The target was a SET domain-containing protein from Trichoderma, possibly a single domain of it.

Target sequence: MSKPKNWPATLPYLKAPLYGKDISATHIQFLRTRPQDGDIDQVPTAPASSPATETPCPRVKIQAITDRSHPAYGQFGLFAAQNIAPGELILAYLGRLHGRATTSEESDYDLWLDREMDVAVDAAREGNEGRFVNDYRGIEGKERANARFGNVFCEKWGEVCVGVWAVGGGSKAKGDGKKKKKSEGGIKKGEEILVSYGKGFWEERRKDGGDDGGEDQ

Starting minibinder sequence: MEKYERLRIFEFDIIDANGEPRVLSIGIYRNRKGRVSRIIIFLFRAGEIDPLIRIEYNFNTRKLEIEEAKR

Predicted starting complex, target first:
């Protein structure tokens, strides 16, 4: 199968990261340098054999949202096609890599890869299954995301990607005071994969010219 | 700002002996103590994303690694 089931017919399905025209030699060196233990910005590595870098990815499936109470009812979401262990990489988020010069203010699919290097990935016009991940908010019975975005060096392509990771698998001694007793994370087969896009995520993607709205920066 | 930057990459436009435009990219990588751990050099044809040459020297392992594109 060259495309996953339910993939939109008019949207290109990517089997590898796509470079936008404003990607520079500096961006490429950053993207294609393997992480090393002890580096300041160590990024986890996914082996070339990881199912998370297969295209189509066997860990996920695109399904119609049939729950009328779901904010995306009548659209599609991304679901686990198998059990996913806590802390595991589910899949790479593929799209068009680009710099600040070609950022679209209206894209709901544009994710920062590295703000200091001014590189992001946008799945609005081409991508993989990762673009179908929904936010957990507004779904009955869902109080938290079960997945998160995080960078990963993918050996299959020799470069850093944004990954979608199942939450859990490690102690989270966060200072919010509502720390879970134990990270039980993971995602059961058939469950929807859900992230938190967060308010700050969207605010940080605004044009920085006229809106000095305290981007996280 | 910390005293050391997490990553510094220098980029130079050059013309080779055959008149071909190239881009030389030199990255200086640091460990958590701020000490240089690797120097990595890429050489590109101008406007291309696949490097002609990648060179890495690793101060921890003292290994030199060179990769050349088949072209």
């Amino acid at each position: 199968m060259s495309k996953p089931k339910n993939w939109p017919a008019t949207l290109p399905y990517l089997k590898a990261p796509l470079y936008g025209k404003d990607i520079s030699a500096t961006h490429i060196q950053f993207l294609r340098t393997r992480p090393q233990d002890g580096d300041i910005d160590q990024v986890p590595t996914a082996p070339a054999s990881s199912p998370a870098t297969e295209t189509p990815c066997p860990r996920v499936k695109i399904q119609a949202i049939t729950d009328r109470s779901h904010p995306a009812y009548g659209q599609f979401g991304l679901f686990a096609a198998q059990n996913i262990a806590p802390g595991e990489l589910i899949l790479a988020y593929l799209g068009r890599l680009h710099g600040r010069a070609t950022t679209s203010e209206e894209s709901d699919y544009d994710l920062w890869l590295d703000r200091e290097m001014d590189v992001a990935v946008d799945a609005a016009r081409e991508g993989n299954e990762g673009r179908f991940v929904n936010d957990y908010r507004g779904i009955e019975g869902k109080e938290r995301a079960n997945a998160r975005f995080g960078n990963v060096f993918c050996e299959k392509w020799g470069e850093v990607c944004v990954g979608v990771w199942a939450v859990g698998g490690g102690s989270k001694a966060k200072g919010d005071g509502k720390k879970k007793k134990k990270s039980e994370g993971g995602i059961k087969k058939g469950e929807e994969i859900l992230v938190s896009y967060g308010k700050g995520f969207w605010e940080e993607r605004r044009k920085d010219g006229g809106d000095d709205g305290g981007e996280d920066q | 700002m910390e005293k050391y930057e997490r990553l510094r990459i220098f980029e130079f436009d050059i013309i080779d002996a055959n008149g071909e435009p190239r881009v030389l990219s030199i990255g200086i990588y640091r460990n958590r103590k701020g000490r240089v751990s690797r120097i990595i050099i890429f050489l590109f044809r101008a406007g291309e994303i696949d490097p002609l040459i990648r060179i890495e020297y690793n101060f921890n392992t003292r290994k030199l690694e060179i990769e050349e594109a088949k072209r």

All structures and binding outcomes described here were predicted by computation, and none was measured experimentally.

The first variant introduced R38Y into the starting design, which served as the initial template. Binder R38, on strand 3, formed a salt bridge with target D39, hydrogen-bonded to the backbone of target R34 and lay against target Q36. Predicted affinity fell sharply. The variant could not be placed reliably on the target, probably because a rigid, neutral ring could not reproduce the charge and hydrogen bonding of arginine.

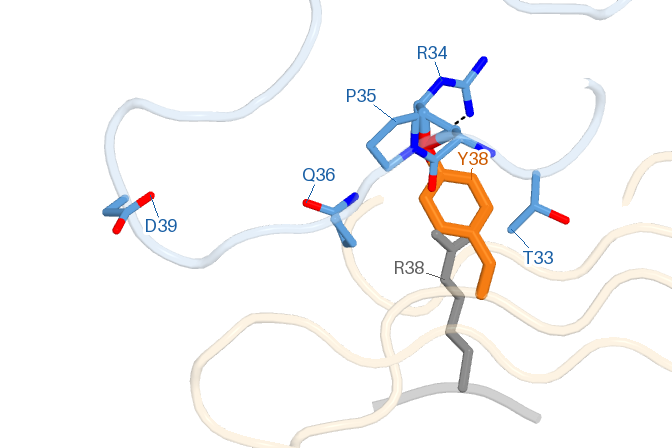
Binder mutation R38Y, with the old side chain in gray, the new one in orange and target T33, R34, P35, Q36 and D39 in blue. Only one of the repeated predictions is pictured each time, with dashes for its possible hydrogen bonds; some don't hold up in repeat predictions, and the text doesn't count them.

R38T put a small hydroxyl-bearing residue in place of the same arginine, the binder's link to target R34, Q36 and D39. This variant was far inferior to the template by the score. No dependable binding mode emerged, and threonine was presumably unable to span the target loop as arginine had.

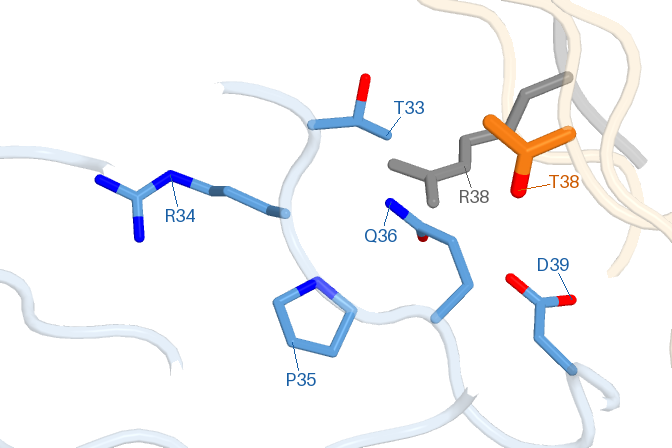
Binder mutation R38T beside target T33, R34, P35, Q36 and D39.

R32P altered a binder loop residue whose backbone hydrogen-bonded to the backbone of target G38. The modelled interaction became much weaker, and the arrangement of the complex was uncertain. Proline lacks an amide hydrogen and restricts backbone angles, so it may have removed that bond or distorted the loop.

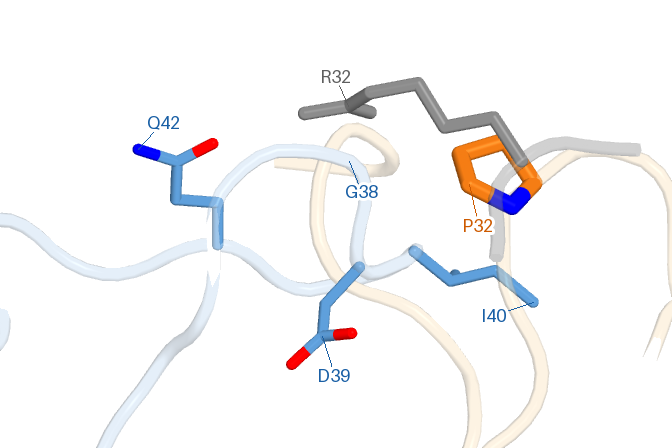
Binder mutation R32P, with the variant superimposed on the template's pose, near target G38, D39, I40 and Q42.

In R38N, a polar amide replaced the binder arginine that engaged target D39, Q36 and the R34 backbone. Predicted affinity was much lower than for the template, and no well-defined complex was obtained. Asparagine can donate hydrogen bonds, but these were probably no substitute for a charged guanidinium group on a long side chain.

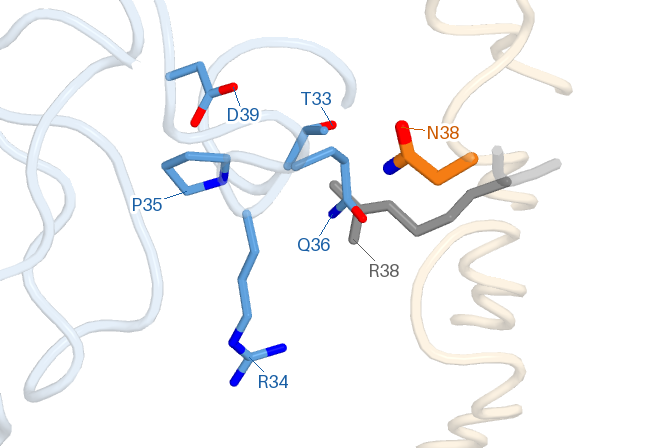
Binder mutation R38N with target T33, R34, P35, Q36 and D39.

D50S changed a binder loop aspartate that formed a salt bridge with target R32. The variant was expected to be a weaker binder. S50 made no persistent contact, and binder I9, V23 and G27 lost their respective contacts with target F30, A25 and Q29, although binder Y29 gained a hydrogen bond to the target Q29 backbone. The charge pair may have helped to hold the binder's sheet in position.

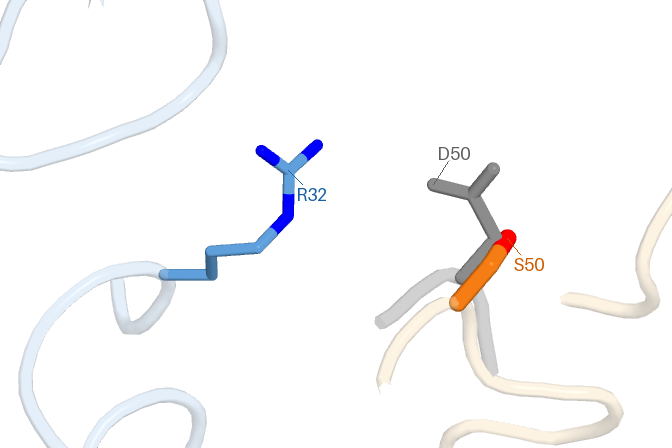
Binder mutation D50S and target R32.

I9L exchanged one hydrophobic isomer for another on binder strand 1, where isoleucine rested against T26, Q29 and F30 of the target helix. Predicted affinity dropped steeply. The binder's placement was too uncertain to assign contacts to leucine. Isoleucine branches at the beta carbon and favors strands, so moving the branch may have spoiled both the local conformation and the fit against the helix.

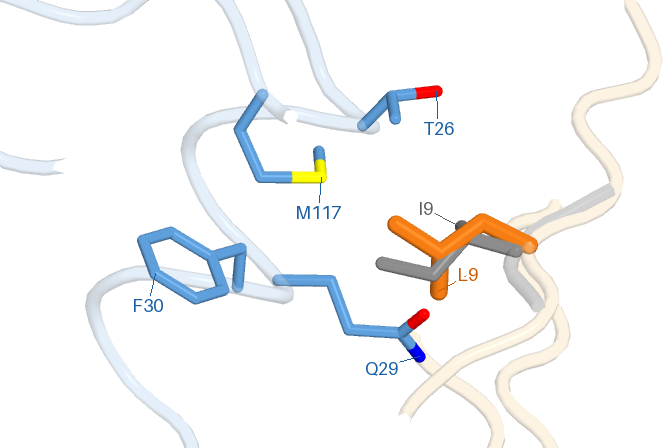
Binder mutation I9L among target T26, Q29, F30 and M117.

N60Q lengthened a binder loop amide that only grazed target Q36. Predicted affinity was essentially unchanged, and the template was kept. Glutamine made the same marginal contact, which suggested that an extra methylene mattered little at this edge of the interface.

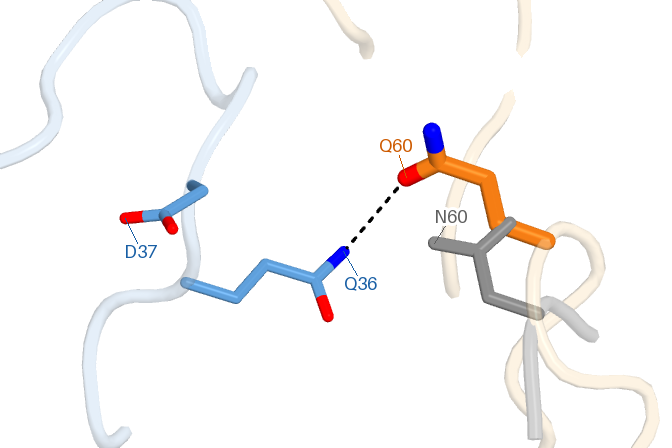
Binder mutation N60Q near target Q36 and D37.

E11Q replaced a carboxylate with an amide on binder strand 1. E11 had contacted target A25 and hydrogen-bonded to both the backbone and side chain of target T26. The modelled interaction weakened. Q11 merely brushed target S24, A25 and T26, while binder I9 lost contact with target F30 and the backbones of binder S25 and G27 lost their bonds to target Q29. A carboxylate probably suited this site because the first turn of a helix exposes backbone NH groups and carries partial positive charge.

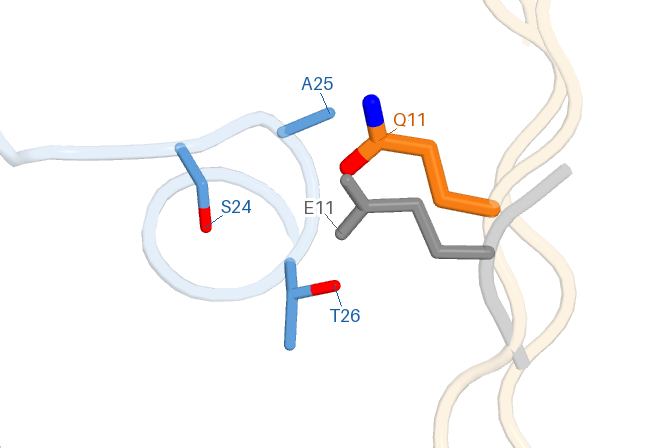
Binder mutation E11Q beside target S24, A25 and T26.

K33D reversed the charge of a binder loop residue that had no lasting contact with the target. Predicted affinity rose, and this variant became the template. D33 did not engage the target either, so contacts did not explain the gain. One possibility was that aspartate, which is common in turns, favored a suitable loop conformation.

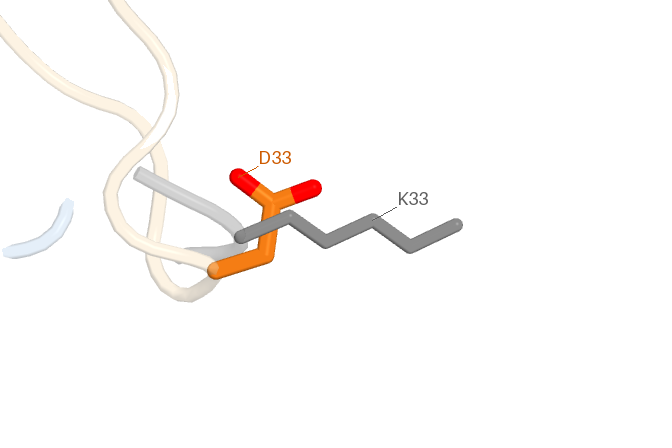
Binder mutation K33D, with no target residue close enough to be drawn.

R6M, made on the K33D template, changed a binder loop arginine that lay against target I40 and D41 and formed salt bridges with target D41, D114 and E116. The variant was inferior by the score. Methionine kept only the contact with target I40. It apparently mimicked the aliphatic part of arginine but offered nothing to the acidic cluster.

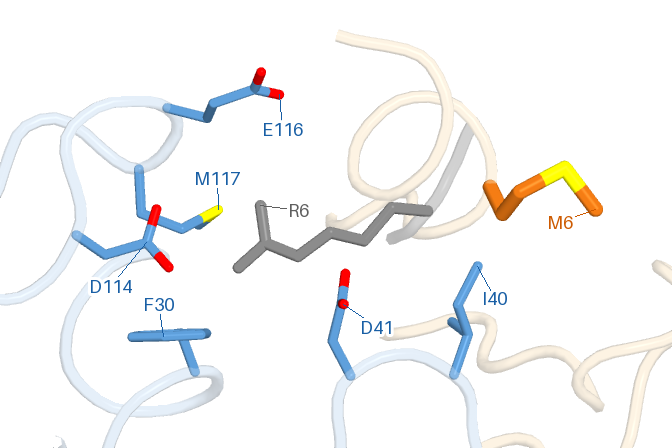
Binder mutation R6M with target F30, I40, D41, D114, E116 and M117.

R38K substituted another basic residue for the binder arginine that bridged target D39 and the R34 backbone alongside Q36. The variant was expected to be a far weaker binder, and it had no reliable position on the target. Positive charge alone was thus insufficient. Together with the tyrosine, threonine and asparagine variants, this suggested a need for arginine's reach and its planar array of hydrogen-bond donors.

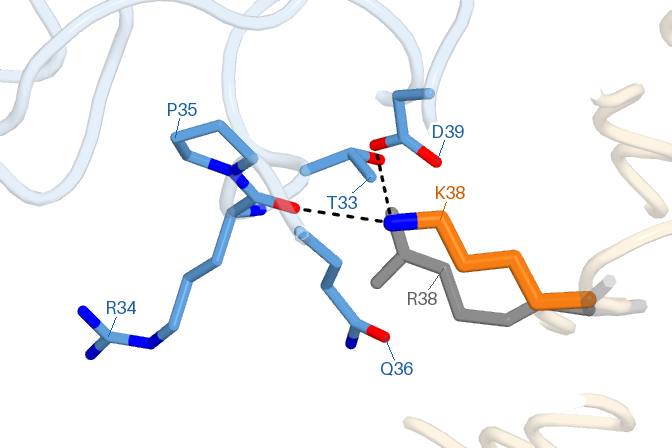
Binder mutation R38K next to target T33, R34, P35, Q36 and D39.

Y4R placed arginine in the binder's N-terminal loop, where tyrosine had made no consistent target contact. Predicted affinity was higher, and Y4R/K33D became the template. R4 itself touched target I40 and E116 only lightly, but the interface shifted. The binder R6 backbone gained a hydrogen bond to target E116, and binder S25 settled against target T26 and hydrogen-bonded to it. Binder I9 lost contact with target Q29, and binder E11 with target A25 and the T26 backbone. Added positive charge near the acidic cluster may have encouraged this new seating.

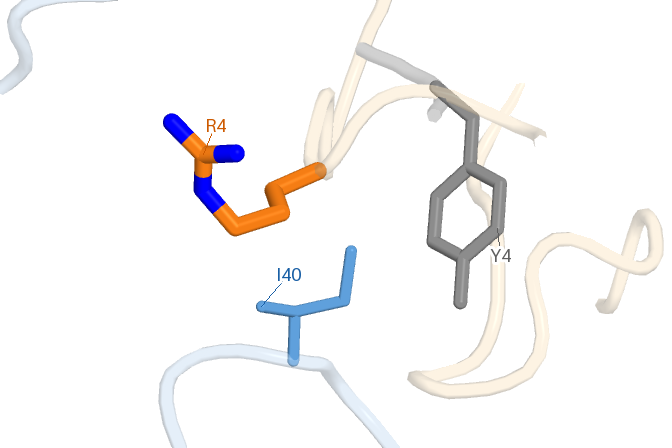
Binder mutation Y4R near target I40, with the previous binder superimposed on the new pose.

E5R reversed the charge of the adjacent binder loop residue, which lay at the fringe of target I40 and E116. The variant was comparable to the template by the score and was not carried forward. R5 remained just as peripheral to those residues, perhaps too loosely placed to benefit from the nearby negative charge.

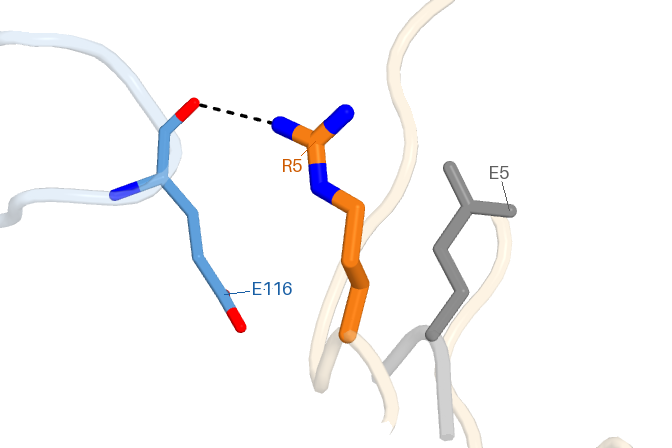
Binder mutation E5R and target E116.

F10Y added a hydroxyl to a binder strand 1 residue without any stable target contact. Predicted affinity fell. Y10 was likewise out of contact, leaving no direct explanation at the interface. Because side chains alternate along a strand, this one probably faced away from binder I9 and E11, where a polar group might have disturbed the binder's own packing.

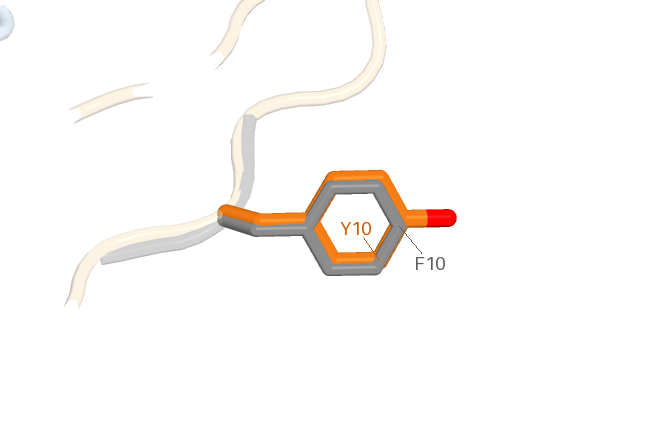
Binder mutation F10Y, with no target residue near enough to show.

P21E replaced a proline on binder strand 2 that did not consistently touch the target. The modelled interaction was weaker than the template's. Glutamate formed no lasting contact, so the cause was unclear, although the loss of proline's backbone constraint may have contributed.

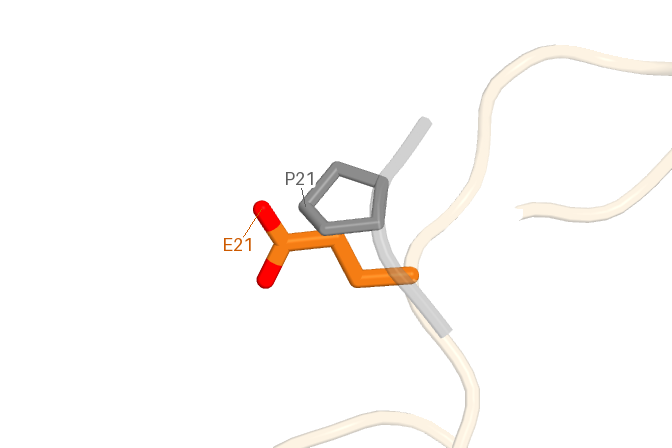
Binder mutation P21E, with no target residue within drawing range.

E5V introduced a branched hydrophobic residue at the binder loop position that skimmed target I40 and E116. Predicted affinity was far lower. V5 had no persistent contact, and the bond from the binder R6 backbone to target E116 disappeared, as did the contacts of binder S25 with target T26. Binder I9 and E11 regained the contacts they had lost with Y4R. Valine thus appeared to undo that rearrangement. Since both glutamate and arginine were tolerated, the loop probably needed a flexible polar residue here more than a particular charge.

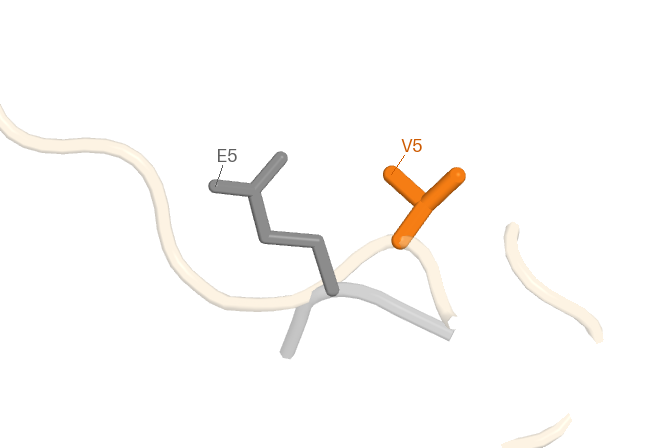
Binder mutation E5V, with the template superimposed on the new pose and no target residue close enough to be drawn.

N31L put a hydrophobic side chain in place of a binder loop asparagine that made glancing contact with target G38 and I40. The variant was inferior to the template by the score. L31 nevertheless rested against target G38, binder R30 gained a backbone-to-backbone hydrogen bond with target I40, and binder S37 gained a hydrogen bond to target D39. These additions did not account for the decline, which may have reflected the loss of asparagine's ability to stabilize a turn.

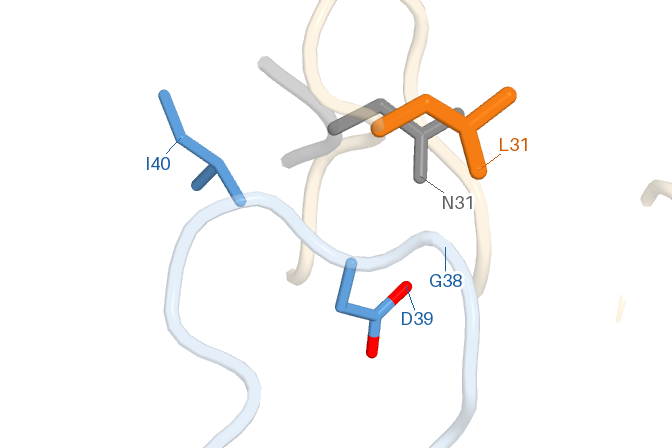
Binder mutation N31L beside target G38, D39 and I40.

The best design overall was Y4R/K33D, whose predicted affinity was far higher than that of the starting design and whose interface was modelled with confidence.

Final sequence: MEKRERLRIFEFDIIDANGEPRVLSIGIYRNRDGRVSRIIIFLFRAGEIDPLIRIEYNFNTRKLEIEEAKR

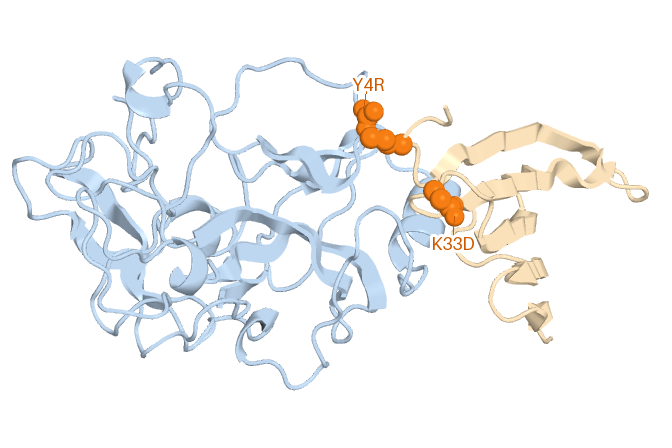
The final complex, with the target in pale blue, the binder in pale orange and the side chains introduced by Y4R/K33D as orange spheres.

Taken together, the predictions favored a binder that met the target's acidic residues with arginine and covered its helix with hydrophobic side chains. Binder R38, engaging target R34, Q36 and D39, tolerated none of the replacements tried, including lysine. Binder R6 paired with target D41, D114 and E116, and a further arginine at position 4 was favorable. At the target helix, the predictions preferred isoleucine to leucine at binder position 9, against T26 and F30, and glutamate to glutamine at position 11, beside T26. Binder S25, Y29, F42, F44, I49 and P51 also lined this helix, while binder L7 contacted target F30 and E116 and binder N58 bonded to target Q36, but none of these was varied.

Elsewhere in the binder, the predictions favored aspartate at position 33, a flexible polar residue at position 5, and retention of F10, P21 and N31. Binder D50 and R32 were also preferred to their replacements, although their original contacts were absent from the final interface. The changes to avoid were removing the interface charges, placing proline at position 32 or the tested hydrophobic residues at loop positions 5 and 31, and making seemingly conservative exchanges at positions 9 and 38.